How does a small helical protein hold on to a surface where oily patches lie among charges? The target, a bacterial four-helix bundle protein, offers arginines toward one end of the site, acidic side chains toward the other, and aromatic and aliphatic groups along the way. A binder has to cover the nonpolar parts without stranding a charge away from water.

The target sequence: MEELKTDYGETKHFTHIEAWKIDRQIRRKIYGIIRILPDERNIVYSLRSQMGRTATSITAIIAEGYGRFHFQENVQFCRQSRSSVYEIQDHLITCLDEGYINEGPLQEVYNLTNSCIEVTNGYIRMLNKQKDQGQEAR

The starting binder: MSAVDKAIKLYAESVLGYAEDVAEDIEDEDLRKEFGRRSDRLSKRIAKAKTREEFRAVSSDVLAYYKEVLSRV

Computed backbone of the complex, before any changes:
């Protein structure tokens, strides 16, 4: 898959945001996990549905925040995406706790979610710094 | 105890810390104080939890709390 190119400092399009890139990987991995969940129980159908909706939302939320004019608005979307990544972690813990899936398939995705949270925190710090510098206006 | 229990505890502590950070942006002073009290109670529950069931219960409550705090900013 070829990365989108922009003319503004490699950071002009949301596909350059590291959190978005990791979120895309997480989404693909979650879809893979959904396909192998057991089909025998209503609670598994509900969990599968919740996992799918959350996995779809994490990239969309970052992209929407990027499109906001004010840095503080983007920060709030990043906080919402972080909440959704935590929700994915809760889904993964539920799958492990109930024995729905083996530890192997979960380990890589769980590590990606931890990396995503760390990268998202860094992105929030950068946005807040730019917001403060913008108040001083050059 | 178990690696899973420890992971759930660390997860709950992480989510609660970010909820506290977000709550600082709430303009309503009375609401901020209410959230501070709720955060303190959740923190104590995390510290006191011993069983898998207790760790799962408090982590679920902390995630719900984070979502509620986000809705008030």

The binder meets the target mainly through its first and third helices. Each step makes substitutions in the reference, the best binder so far, and is compared with it. All structures and changes in binding are computed, and none has been confirmed by measurement.

Problem: Should Ser14→Val be avoided?

Solution: Yes, predicted binding drops. Ser14 only grazes the target's Tyr86, and with valine the complex cannot be modelled reliably. A branched, nonpolar group may suit this edge poorly, though so light a contact explains little.

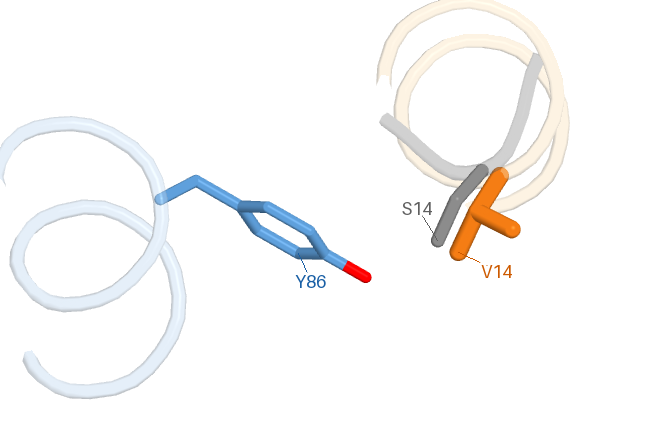
Ser14→Val beside the target's Tyr86, with the old side chain in gray, the new one in orange and target residues in blue. These views use one predicted model apiece and draw its polar contacts as dashes; the text follows the consensus of the predictions, so the two can differ.

Problem: Does predicted binding get worse or better with Leu63→His?

Solution: Worse, most likely. Leu63 lies against the target's Glu87, while the histidine variant finds no dependable placement. A rigid, polar ring probably fits this space less well than leucine, even with an acid nearby.

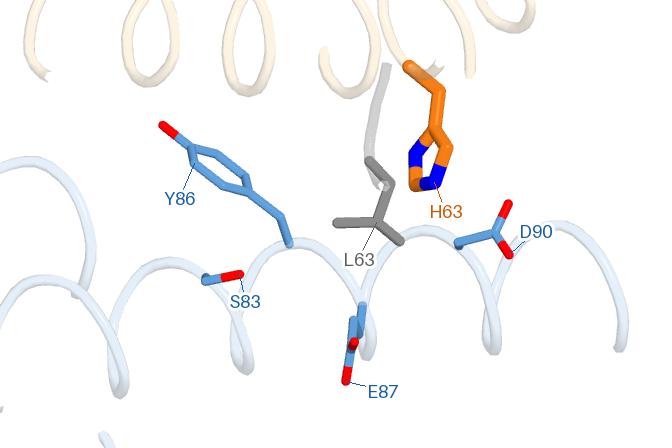
Leu63→His with the target's Ser83, Tyr86, Glu87 and Asp90.

Problem: Up, down or flat: how does Leu70→Val affect predicted binding?

Solution: Up. Leu70 rests on the target's Arg79 and Gln80. Valine keeps the Arg79 contact and gains a backbone hydrogen bond to the target's Gln76, although the binder's Tyr18 stops leaning on the target's Tyr86. The shorter side chain may let the helix settle closer. Val70 joins the reference.

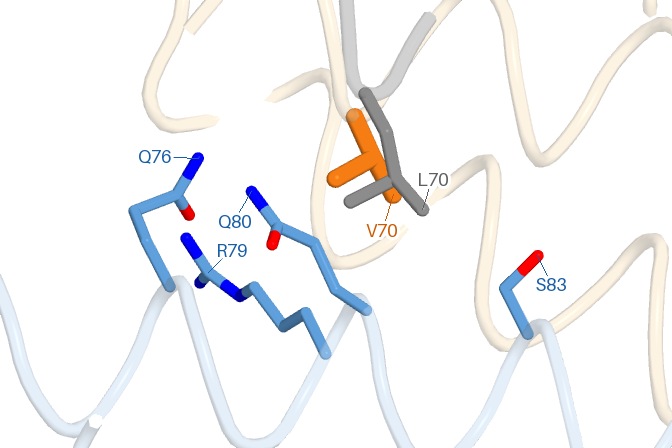
Leu70→Val with the target's Gln76, Arg79, Gln80 and Ser83.

Problem: Is the Tyr11→Phe variant expected to bind more tightly or more loosely than the reference?

Solution: Far more loosely, in the prediction. Tyr11 nestles against the target's Tyr86 and Gln89 and hydrogen-bonds to the Tyr86 backbone. Phenylalanine lacks only the hydroxyl, yet yields no trustworthy model of the complex, which suggests that this hydrogen bond anchors the first helix.

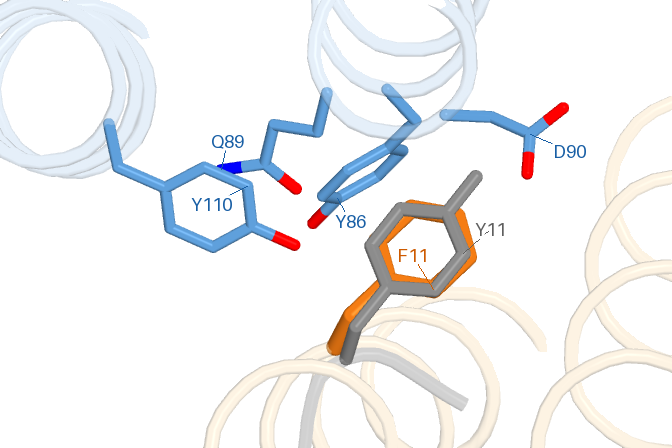
Tyr11→Phe with the target's Tyr86, Gln89, Asp90 and Tyr110.

Problem: Evaluate Val22→Ile: better binder, worse binder or equivalent?

Solution: A much worse binder, by computation. Val22 sits against the target's Arg79, and with isoleucine the binding arrangement becomes uncertain. The chemistry hardly changes, so the likely trouble is a lack of room for one more carbon.

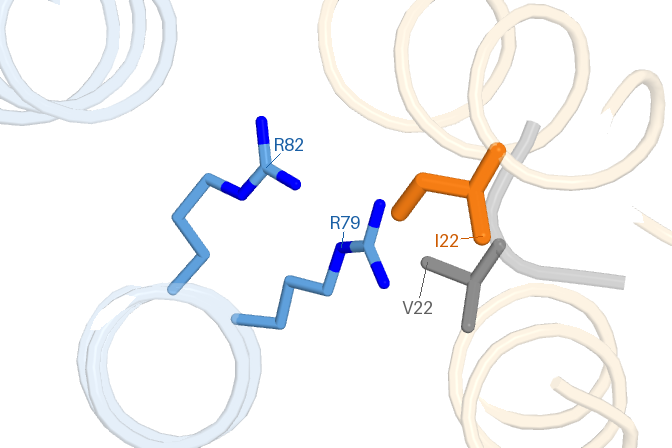
Val22→Ile with the target's Arg79 and Arg82.

Problem: Should we expect Val15→Arg + Lys67→Ile to leave binding intact, or change it?

Solution: Change it, and the prediction is much for the worse. Val15 covers part of the target's Tyr86, and Lys67 forms a salt bridge with its Glu87. The variant has no reliable bound structure. Crowding a bulky charge onto the ring could be responsible, as could removing the ion pair, and this step cannot separate them.

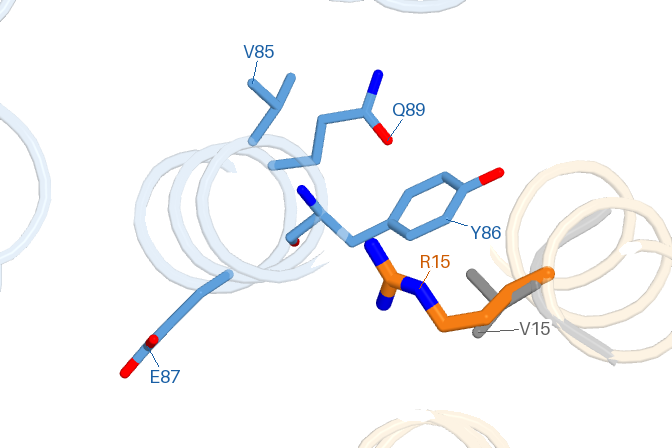
Val15→Arg, with the variant laid onto the earlier design's pose, near the target's Val85, Tyr86, Glu87 and Gln89.

Problem: Should Val4→Asp + Ser14→Asp be avoided?

Solution: Yes, computed binding falls. Val4 touches the target's Leu96, whereas Asp4 makes no lasting contact. Ser14, which in this reference hydrogen-bonds to the target's Tyr86, becomes an aspartate that merely brushes it. A carboxylate is a poor partner for leucine, but either loss may contribute.

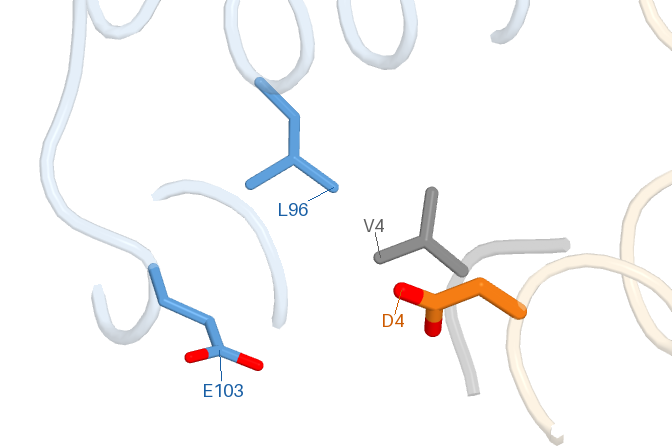
Val4→Asp with the target's Leu96 and Glu103.

Problem: Can you tell whether Val73→Ala makes predicted binding worse or better?

Solution: Worse, most likely. Val73, at the binder's tail, leans on the target's Gln76, while alanine only skims Gln76 and Arg79. The smaller group presumably covers too little. New contacts from the binder's Tyr11 to the target's Ile93, and from Tyr18 to its Ile117, do not make up the difference.

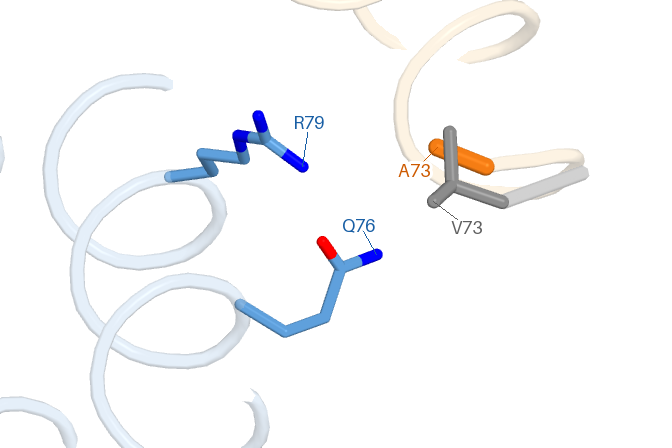
Val73→Ala with the target's Gln76 and Arg79.

Problem: Up, down or flat: what does Tyr18→Glu do to predicted binding?

Solution: Up, by a wide margin. Tyr18 lies against the target's Arg82 and Asn121 and hydrogen-bonds to the latter. Glutamate keeps that bond, forms a salt bridge with Arg82 and contacts the target's Tyr86. Elsewhere, the binder's Tyr11 reaches the target's Ile93 and Arg52 settles against its Asp97, while Ser14 loses its hydrogen bond. Charge pairing may help, as may exchanging a bulky ring for a flexible chain. Glu18 is carried forward.

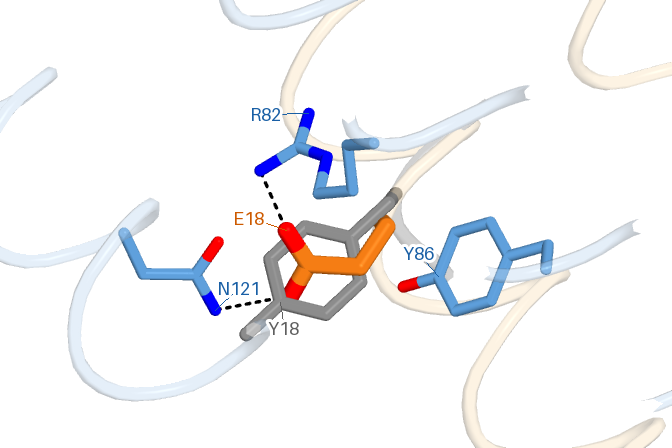
Tyr18→Glu with the target's Arg82, Tyr86 and Asn121.

Problem: Would the Ser14→Asn variant hold the target more tightly or more loosely than the reference?

Solution: Neither; it is predicted to bind about as well. Both side chains scarcely meet the target's Tyr86, though the binder's Glu18 gains a hydrogen bond to it. This edge seems to tolerate small, neutral, polar groups. Ser14 stays.

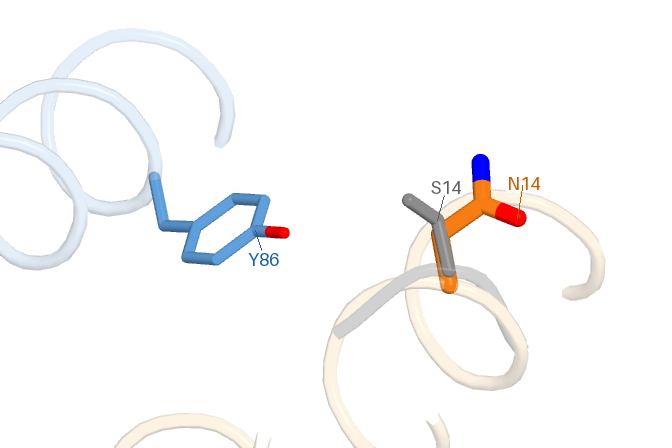
Ser14→Asn beside the target's Tyr86.

Problem: Evaluate Lys67→Arg + Val73→Glu: better, worse or equivalent?

Solution: Far worse, as modelled. The reference pairs Lys67 with the target's Glu87 and sets Val73 against its Gln76, but the variant cannot be placed with confidence. Arginine preserves the charge in a different shape, and glutamate puts a charge where a nonpolar group was. Either could be the cause.

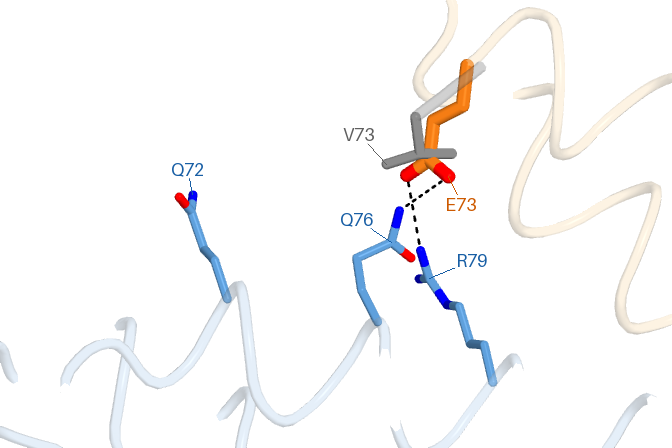
Val73→Glu with the target's Gln72, Gln76 and Arg79.

Problem: Should we expect Arg56→Gln to preserve binding, or change it?

Solution: Change it, with a large predicted loss. Arg56 forms a salt bridge with the target's Asp90, lies along Ile93 and hydrogen-bonds to Thr94. Glutamine manages only a hydrogen bond to the target's Asp97. This acidic patch appears to need the reach and positive charge of arginine.

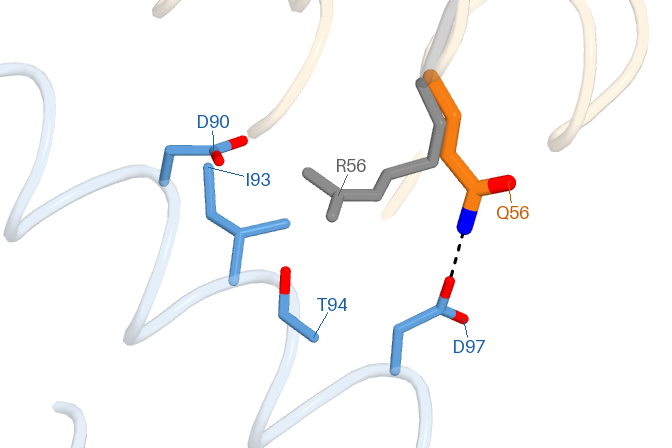
Arg56→Gln with the target's Asp90, Ile93, Thr94 and Asp97.

Problem: Should Ala7→Leu + Glu18→Arg be avoided?

Solution: No, the pair boosts predicted binding. Ala7 has no steady partner, whereas leucine reaches the target's Ile93 and Tyr110. Arg18 lies against the target's Arg82 and Tyr86, giving up the salt bridge and the Asn121 hydrogen bond and bringing two positive charges close. The binder's Val73 also leaves the target's Gln76. New hydrophobic burial plausibly outweighs these costs, but neither substitution is tested alone. Both enter the reference.

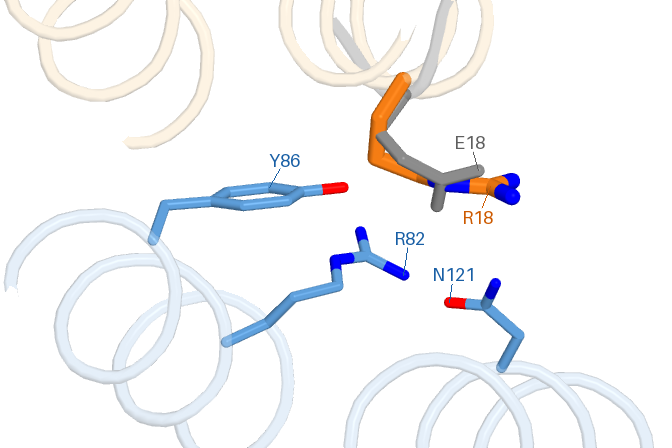
Glu18→Arg with the target's Arg82, Tyr86 and Asn121.

Problem: Does Arg18→Gln make predicted binding worse or better?

Solution: Most likely neither. Glutamine keeps the contacts with the target's Arg82 and Tyr86, removes the like-charge pairing, and hydrogen-bonds to its Tyr86 and Asn121. That looks tidier without paying off, so a flexible polar chain may matter more here than any particular charge. Arg18 remains.

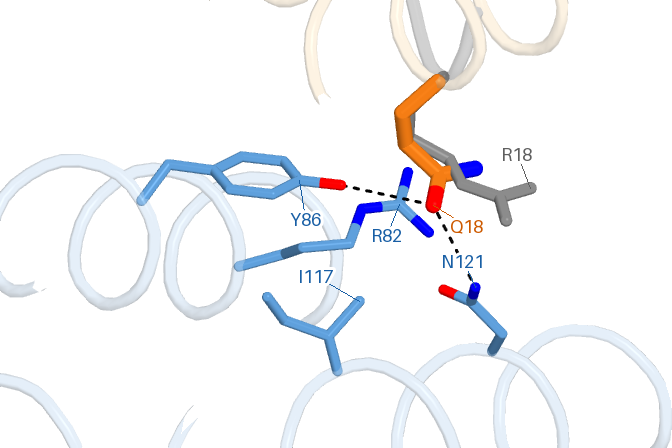
Arg18→Gln with the target's Arg82, Tyr86, Ile117 and Asn121.

Problem: Up, down or flat: where does Ala57→Glu take predicted binding?

Solution: Flat. Neither residue makes a persistent contact with the target, so the added charge probably just faces water. The reference keeps Ala57.

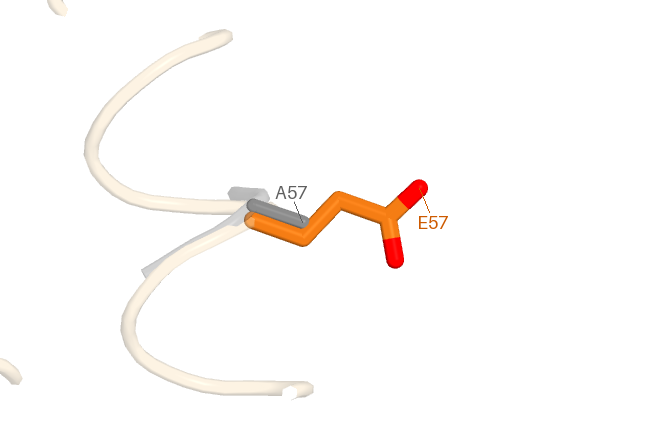
Ala57→Glu, with no target residue close enough to be drawn.

Problem: Is the Val70→His variant expected to bind more tightly or more loosely than the reference?

Solution: Much more loosely, the prediction says. Histidine still touches the target's Arg79, but valine's backbone hydrogen bond to Gln76 disappears. The binder's Val22 contact and Tyr66 hydrogen bond with Arg79 go too, as does Tyr11's packing against the target's Tyr86. The ring may wedge the surfaces apart, consistent with valine also outperforming the larger leucine.

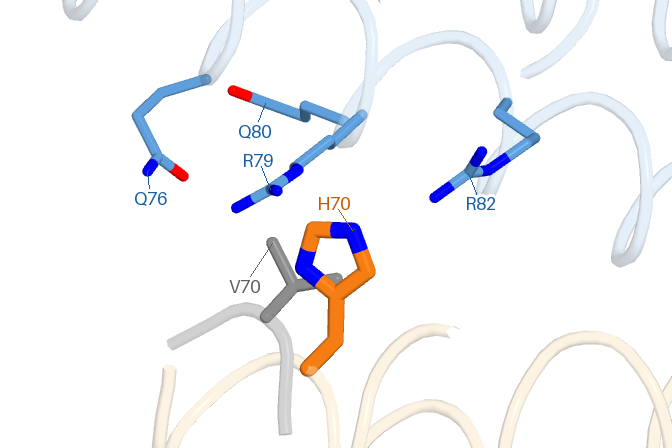
Val70→His with the target's Gln76, Arg79, Gln80 and Arg82.

Problem: Evaluate Arg56→Pro: better binder, worse binder or equivalent?

Solution: A far worse binder, by prediction. In this reference Arg56 hydrogen-bonds to the target's Thr94 and forms salt bridges with its Asp97 and Glu98. Proline holds none of these and may also distort the helix. Like glutamine, it leaves those acids without this positive partner.

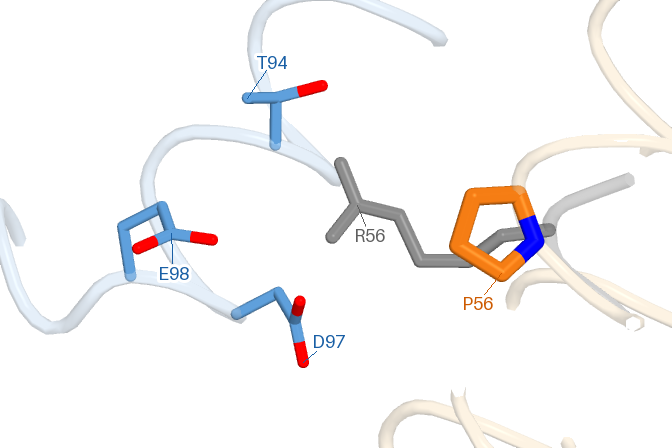
Arg56→Pro with the target's Thr94, Asp97 and Glu98.

The best design overall carries Ala7→Leu + Tyr18→Arg + Leu70→Val relative to the start. It is predicted to bind far better than the starting binder, through a confidently modelled interface.

Its sequence: MSAVDKLIKLYAESVLGRAEDVAEDIEDEDLRKEFGRRSDRLSKRIAKAKTREEFRAVSSDVLAYYKEVVSRV

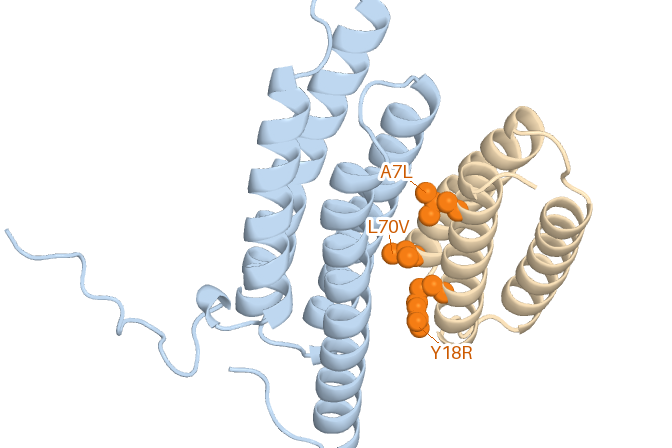
The whole final complex, with the target in pale blue, the binder in pale orange and the side chains that differ from the start as orange spheres.

What, then, does this target want? On the binder's first helix, the predictions favor Tyr11, with its hydroxyl available to the backbone of the target's Tyr86, and nonpolar side chains at 4, 7, 8 and 15 to cover the target's Leu96, Ile93, Tyr110 and Tyr86. The evidence for 4, 7 and 15 comes from paired substitutions, and for 8 from contacts alone. Position 18 does well with a flexible polar chain of varied charge, and position 14 with a small, neutral, polar one.

On the third helix, they favor Arg56 facing the target's acidic patch and Leu63 beside its Glu87, supported in the models by salt bridges from Arg52 and Lys67. Around the target's Arg79, they favor compact valines at binder positions 22 and 70, with Asp25 and Tyr66 supplying polar contacts. They weigh against extra bulk at 22 or 70, histidine at 63, valine at 14, trimming Val73 to alanine, and removing either the hydroxyl of Tyr11 or the charge of Arg56.